Q: The target is a HigA family addiction module antidote protein from Desulfarculaceae, possibly just one domain of it: MYQKETPHPMHPGHVLLDQYLLPQQETISRLARRMKVPQGMLQRVVNGESPLCRALAHKLAQHYDQPVDYWLRLQVRYDQ

The starting binder is a nanobody, numbered sequentially along its chain: EVQLVESGGGLVQPGGSLRLSCAASGRTDGITYVGWFRQAPGKGRELVASIFIRINEIYYPDSVEGRFTISRDNAKRMVYLQMNSLRAEDTAVYYCAAVVDVSPNANARYWGQGTQVTVSS

Backbone model:
Amino acid sequence: MYQKETPHPMHPGHVLLDQYLLPQQETISRLARRMKVPQGMLQRVVNGESPLCRALAHKLAQHYDQPVDYWLRLQVRYDQ
Amino acid sequence: EVQLVESGGGLVQPGGSLRLSCAASGRTDGITYVGWFRQAPGKGRELVASIFIRINEIYYPDSVEGRFTISRDNAKRMVYLQMNSLRAEDTAVYYCAAVVDVSPNANARYWGQGTQVTVSS
């Protein structure tokens, strides 16, 4: 049945949209401004079009009060 | 300019089922994401099901996986949430949300008004 039983890991940018931006009603422009990152860079990550780099991962973890490697682990899992 | 209207909420016993509907109207061509969220009293809004339409990727959190199913009827501009094996902890206001790409660097987001689901023992 499930030759693909291990679900393909979600892109970290989709996790950011689904589980953080939408439920907290946070916009990409406001988040980018608060984290002092380029909005276009953040938008491409949220769209799943660019990987979530180390610098952004650290800023997101600090912003959401998460373990420092939280977002990096998601990117590593997605890349496997 | 997208409008979303949820329906199908109600009172149900534990173990029961409900099907929620989200009707989309307006300029729906650009919708790239639809999701269902819920908010229980005293808690934040949380994701319960989503579709990333361009890549047909569907996601469920562990709390509802195997019990809830998201589906679409494109001809009717409807998104559904089938909820089975309902539990008291599923009691919440359920919202649908849609995301539209308005430019390469911006999204617009739309929410419905919500529909109450109450699971009482």

How does it sit?

A: All structures and outcomes here are model predictions, and real binding may differ. The nanobody lies against the target's helix carrying H14, L17, D18 and L22. Binder Y33 and S50 hydrogen-bond to D18, while F52 covers M10, H14, L17 and D18. Binder F37, V99, R109 and W111 gather around L22, and N107 in CDR3 hydrogen-bonds to the target's Q43.

Q: Take the mutant E57D/R109K. Binder E57, in CDR2, hydrogen-bonds to target H14; R109, in CDR3, touches L22 and bonds to E26's backbone.

A: Computed binding goes down sharply, and no reliable pose emerges. Both edits preserve charge, so reach or hydrogen-bond geometry may matter, but neither can be singled out.

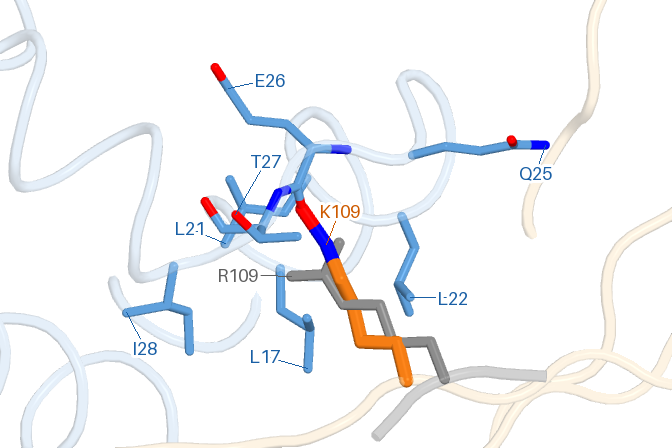
R109K near target L22 and E26, with the old side chain gray, the new one orange and target residues blue. Dashes in these pictures mark polar contacts in a single prediction; the discussion ignores those that don't recur across predictions.

Q: What about R109N alone, replacing that same arginine?

A: It is expected to help. N109 keeps the L22 contact without the E26 bond, and binder N107 gains a backbone hydrogen bond to Q43. The E26 bond seems dispensable, and the loop may settle better. This becomes the running best.

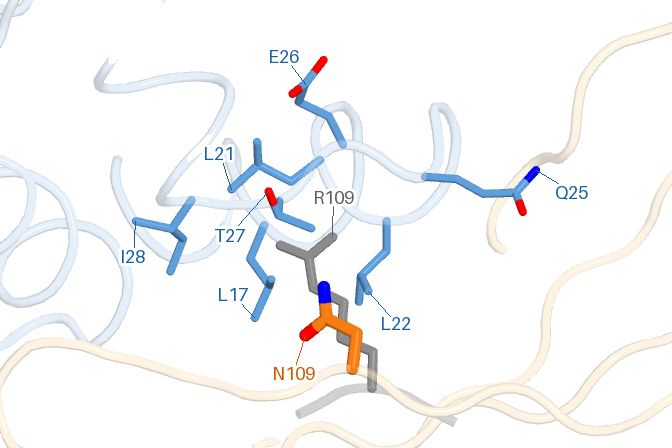
R109N beside target L22 and E26.

Q: N107R changes a CDR3 asparagine that now rests on target I28 and hydrogen-bonds to Q43 and N47.

A: Predicted affinity is far lower. R107 merely lies against Q43, with those bonds gone. A compact amide, able to both donate and accept hydrogen bonds, probably suits these target amides better than a long cation.

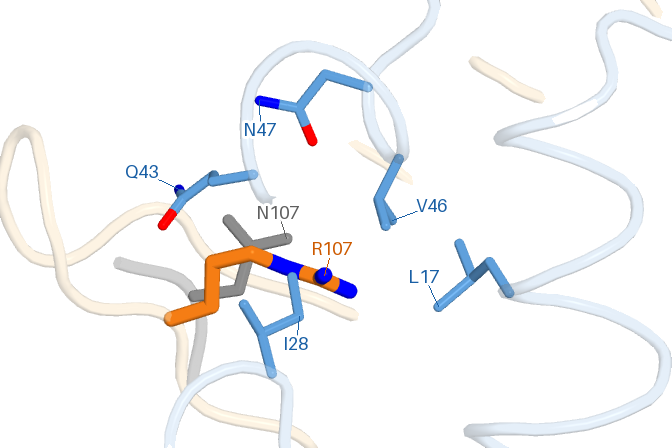
N107R among target I28, Q43 and N47.

Q: And Y59D/N109A? Binder Y59, in CDR2, lies against target M10, and N109 against L22.

A: The pair is expected to hurt badly, and the model cannot place the binder with confidence. Both edits shrink side chains beside hydrophobic residues, and one adds a charge; either could be responsible.

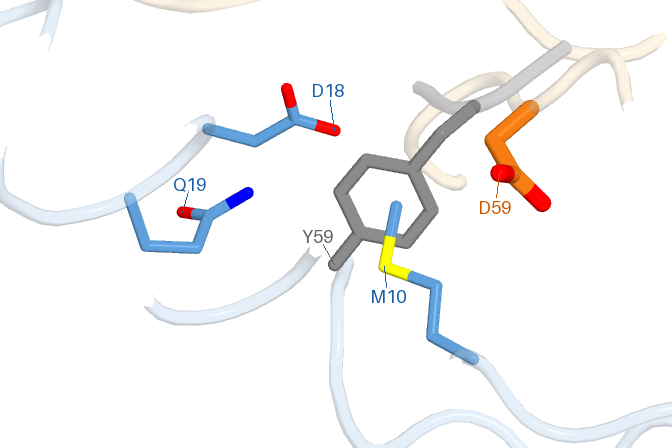
Y59D near target M10, D18 and Q19.

Q: F52Y/E57R alters CDR2, where F52 touches target M10, H14 and D18, and E57 now touches H8.

A: Computed binding barely moves. Y52 hydrogen-bonds to D18 and H14's backbone, and R57 to H8, but binder N107 loses its backbone bond to Q43. Gains and losses may cancel, and the running best stays.

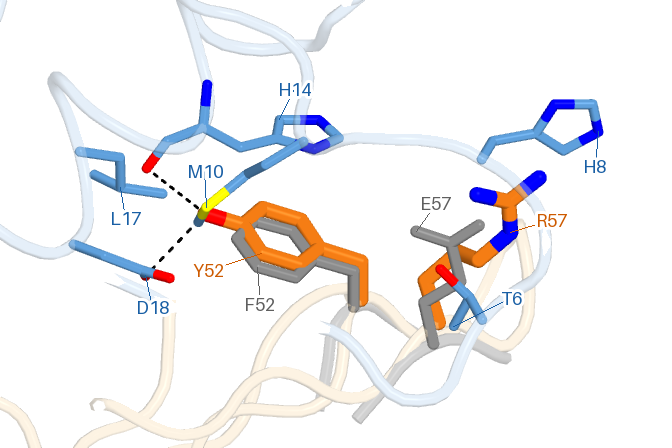
F52Y/E57R with target H8, H14 and D18.

Q: How does N109Y fare, putting a ring where asparagine meets target L22?

A: Predicted affinity is about the same, so asparagine stays. Y109 covers L17 and L22 and restores the E26 backbone bond, while N107's backbone bond to Q43 disappears. There is apparently room for bulk here, without net benefit.

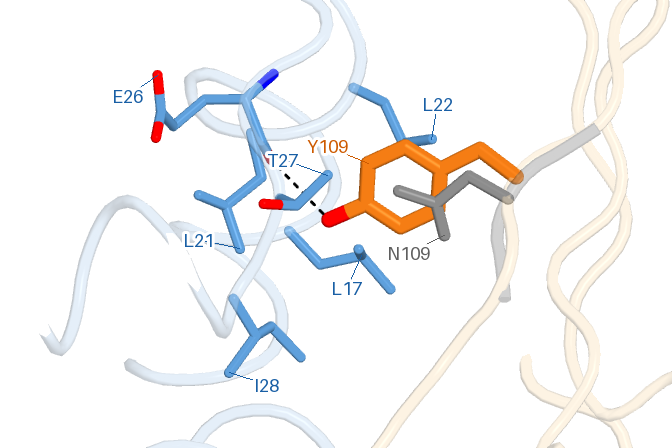
N109Y beside target L17, L22 and E26.

Q: Consider F52K/I55L in CDR2. F52 covers target M10, H14 and D18, while I55 only grazes H14.

A: Computed binding goes down steeply. K52 forms a salt bridge with D18 but leaves M10, and L55 remains peripheral. The charge pair probably cannot replace a ring's broad packing, though the edits are not separated.

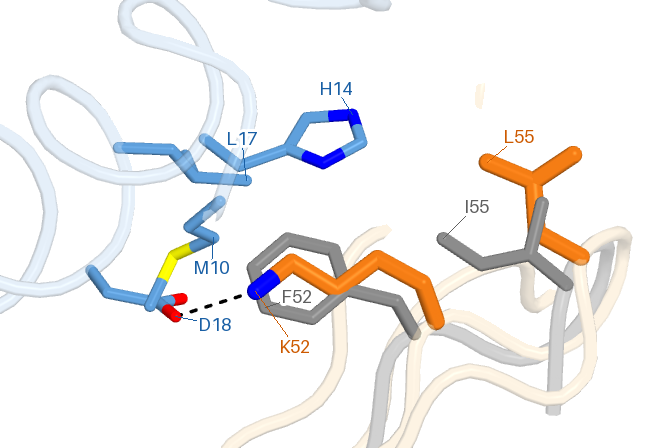
F52K/I55L near target M10, H14 and D18.

Q: In I55V/A106S, binder I55 brushes target H14, and A106, in CDR3, brushes Q39 and Q43.

A: No real change is predicted, and neither is kept. V55 and S106 still make only glancing contact, which likely explains why these modest swaps matter little.

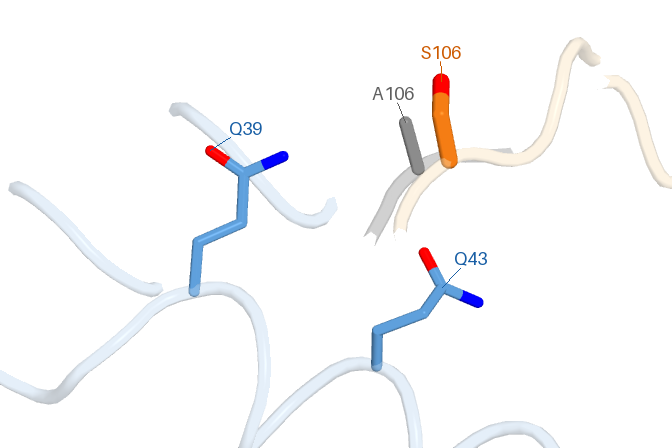
A106S beside target Q39 and Q43.

Q: What of T32I/D101Q? T32, in CDR1, has no lasting target contact, and D101, in CDR3, just grazes target N47.

A: Predicted affinity is higher. I32 rests against N47, and Q101 hydrogen-bonds to it. The pose shifts, bringing binder Y33 and S50 onto H14. Engaging N47 plausibly anchors this side of the interface, though the credit is shared. Both edits join the running best.

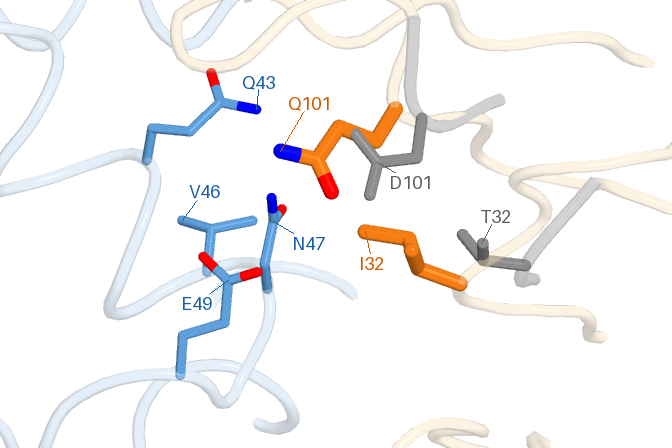
T32I/D101Q around target Q43, V46 and N47.

Q: Now Y33M/Q101G. Y33, in CDR1, covers target H14, L17 and L22 and hydrogen-bonds to D18; Q101 bonds to N47.

A: Expect this to hurt greatly. M33 retains only L22, and G101 makes no stable contact. Losing the ring and the hydrogen bonds at both positions probably loosens two parts of the interface together.

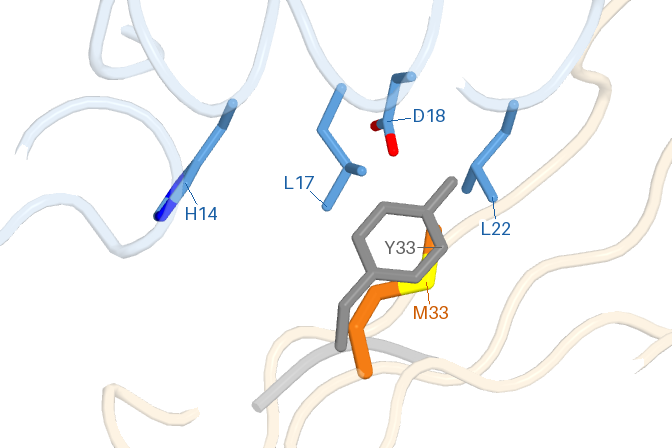
Y33M with target H14, L17, D18 and L22.

Q: I32F/S50N enlarges two binder residues: I32 against target N47, and S50, in CDR2, which bonds to H14 and D18.

A: Computed binding goes down. F32 only skims L17 and N47, and N50 keeps just the D18 bond. The pose moves, and binder Y33 loses its own D18 bond. Extra bulk at either position may displace it.

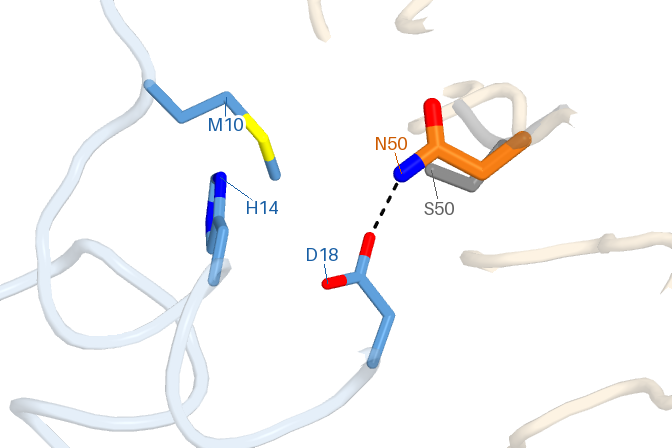
S50N near target H14 and D18.

Q: F52H/R54I comes next. In CDR2, F52 now spans target H11, G13, H14, L17 and V46 through G48, while R54 touches G48 and E49.

A: This pair is expected to help. H52 touches H14 and N47 and hydrogen-bonds to V46's backbone, while I54 rests on N47. Binder A97 gains contact with L22, and V99 with L17. A smaller, polar ring and a hydrophobic neighbor may seat the binder better. Both enter the running best.

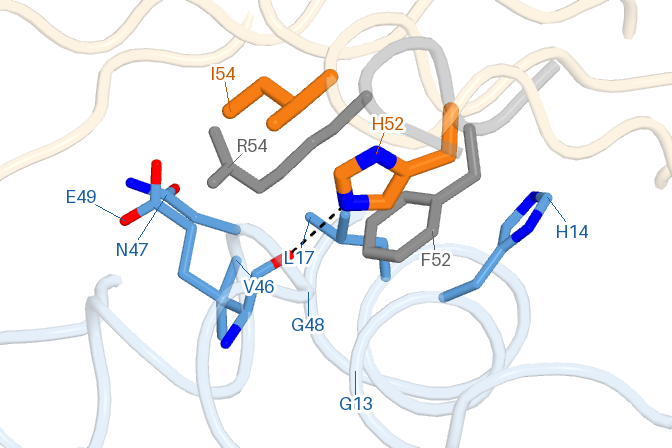
F52H/R54I with target H14, V46 and N47.

Q: What happens with Y33H/S50L? Both original residues contact target H14 and hydrogen-bond to D18.

A: Predicted affinity is much lower, with no trustworthy pose. Leucine cannot make serine's hydrogen bonds, and histidine lacks tyrosine's reach, so D18 may lose both partners.

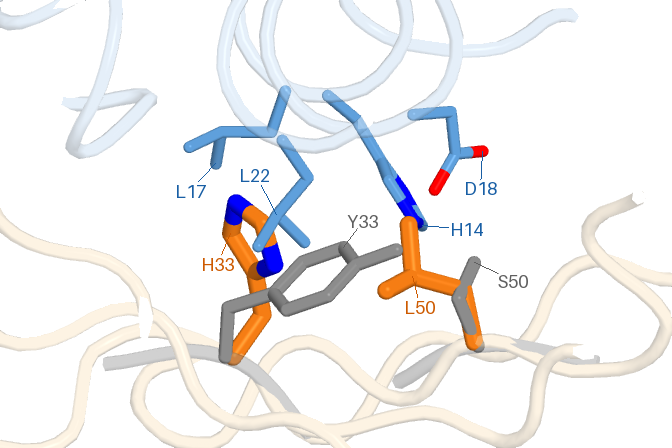
Y33H/S50L laid onto the earlier design's pose, near target H14 and D18.

Q: And S50R/H52N? S50 bonds to target H14 and D18; H52 touches H14 and N47 and bonds to V46's backbone.

A: There is a large drop in computed binding. R50 makes a salt bridge with D18, but N52 hardly reaches H14, and the pose shifts. The added charge seemingly cannot offset the lost close fit.

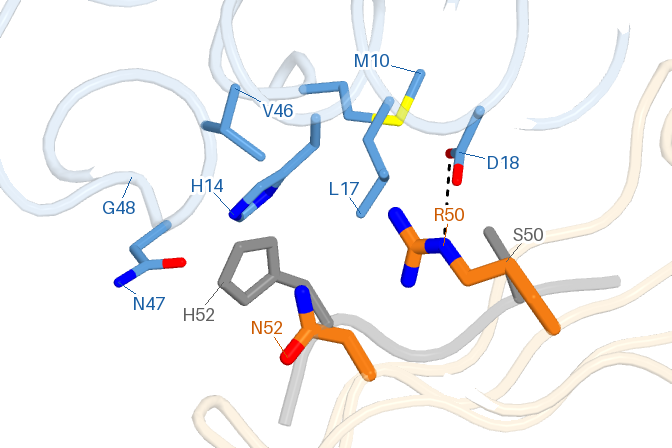
S50R/H52N among target H14, D18 and V46.

Q: S50M/I55F replaces that same serine, along with I55, which now lies against target H11 and G48.

A: These edits are expected to hurt severely, leaving the binder's placement uncertain. Methionine cannot reproduce the hydroxyl's bonds, and phenylalanine might crowd its site, but there is no dependable structure to confirm either idea.

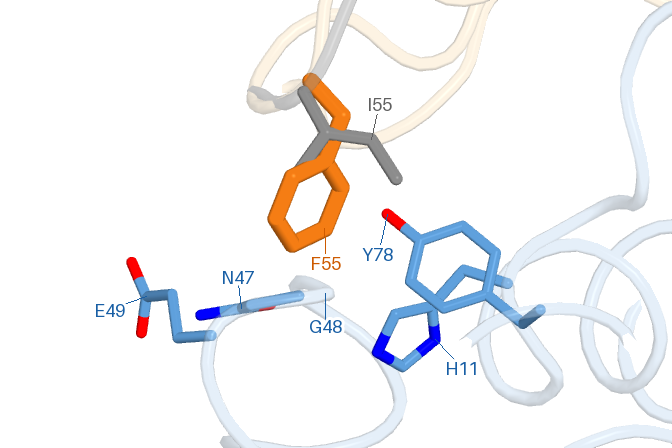
I55F laid onto the earlier design's pose, near target H11 and G48.

Q: Take I54R/N105D. I54 rests on target N47, and N105, in CDR3, uses its backbone to bond to Q39.

A: Computed binding goes down a long way. R54 forms a salt bridge with E49, and D105 keeps the backbone bond, but binder A97 loses L22 and V99 loses L17. Those contacts arrived with F52H/R54I, hinting that isoleucine supports the fit, although the new aspartate may also cost something.

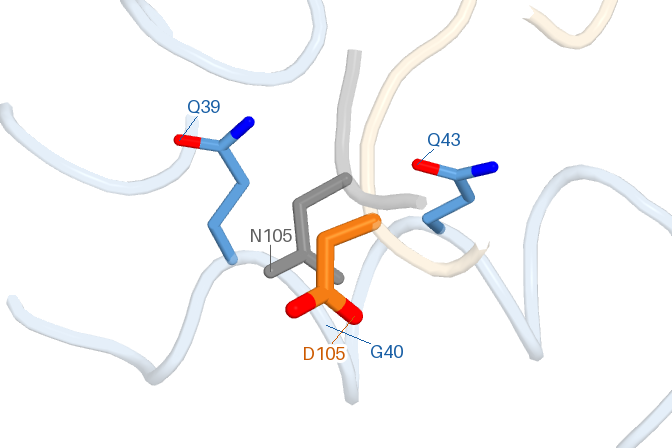
N105D beside target Q39, G40 and Q43.

Q: How about S50D/I51L in CDR2? S50 bridges target H14 and D18, while I51 barely meets H14.

A: Predicted affinity is far lower. D50 still bonds to H14 but sets its negative charge beside D18, and L51 has no consistent contact. The pose shifts and binder Y33 loses its D18 bond. Repulsion is a likely contributor.

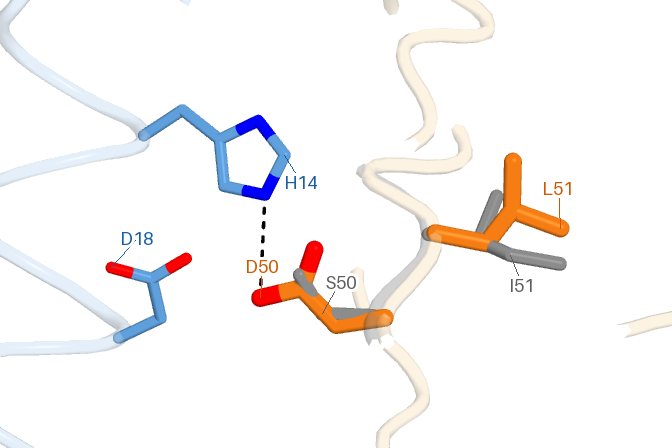
S50D/I51L with target H14 and D18.

Q: Y33R/N105F changes the tyrosine that spans target H14, L17, D18 and L22, and the asparagine whose backbone bonds to Q39.

A: It is expected to hurt heavily. R33 forms a salt bridge with D18 but leaves both leucines, while F105 keeps the Q39 bond and touches G40. Binder S50 loses its bond to H14, and H52 its bond to V46. Arginine probably lacks the hydrophobic face needed here, though F105 could contribute.

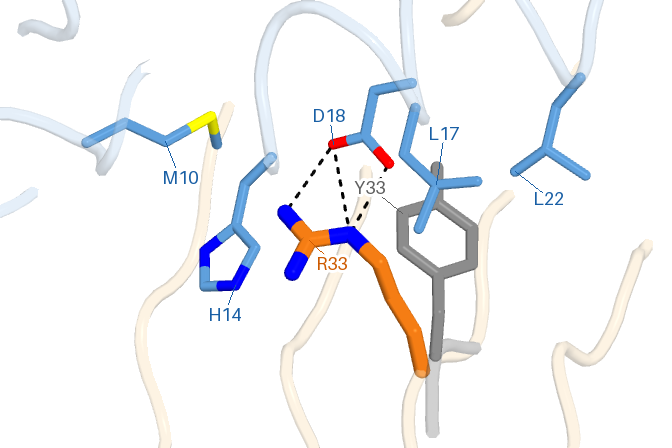
Y33R among target H14, L17, D18 and L22.

Q: And I55V by itself, trimming the side chain against target H11 and G48?

A: Computed binding is essentially unchanged. V55 keeps both contacts, with some gains and losses elsewhere, so the extra carbon seems unimportant. Isoleucine stays.

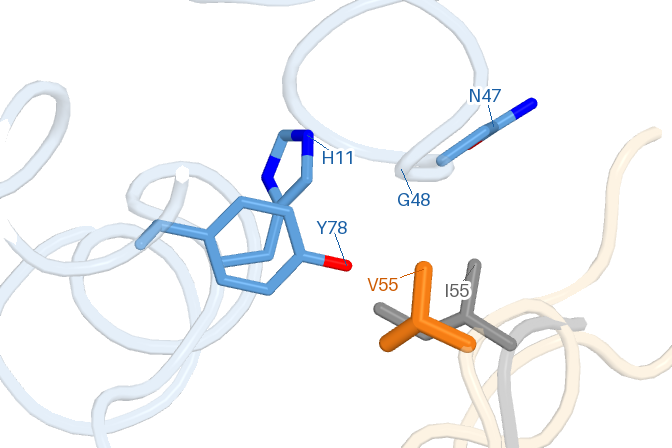
I55V beside target H11 and G48.

Q: Which design comes out best overall?

A: The one carrying T32I/F52H/R54I/D101Q/R109N. Its predicted affinity is far higher than the starting design's, and its interface is modelled with confidence. Its sequence is: EVQLVESGGGLVQPGGSLRLSCAASGRTDGIIYVGWFRQAPGKGRELVASIHIIINEIYYPDSVEGRFTISRDNAKRMVYLQMNSLRAEDTAVYYCAAVVQVSPNANANYWGQGTQVTVSS

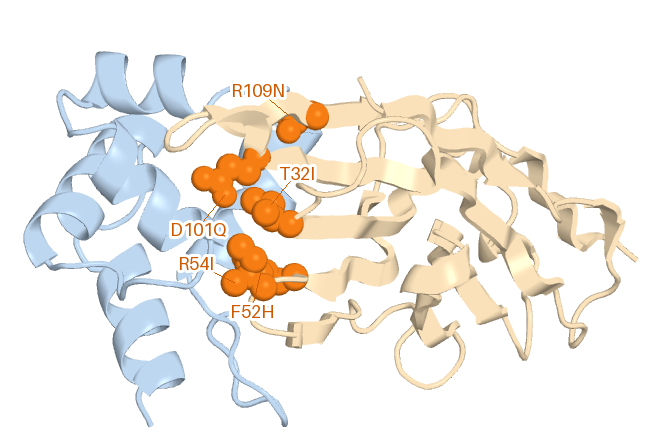
The final complex, target pale blue and binder pale orange, with side chains that differ from the start as orange spheres.

Q: What does this target want from a binder?

A: The predictions favor hydrophobic cover for the target's L17 and L22, with well-placed hydrogen bonds alongside. At binder position 33 they favor tyrosine, whose ring covers both leucines while its hydroxyl reaches D18. At 50 they favor a small serine bridging H14 and D18. Binder F37, A97, V99 and W111 complete the patch around L22, and Y59 covers M10.

Around the target's Q43, V46 and N47, the favored binder residues are neutral amides at 101 and 107, histidine at 52 and isoleucine at 54. Position 55 accepts isoleucine or valine, and 109 accepts asparagine or tyrosine.

The predictions argue against bulk or negative charge at 50, removing the rings at 33, 52 or 59, and arginine at 107. They also discourage trading close packing for charge pairs, since every mutant with a new salt bridge to D18 or E49 has much lower computed binding. Most edits come in pairs, so these preferences are largely inferred from combinations.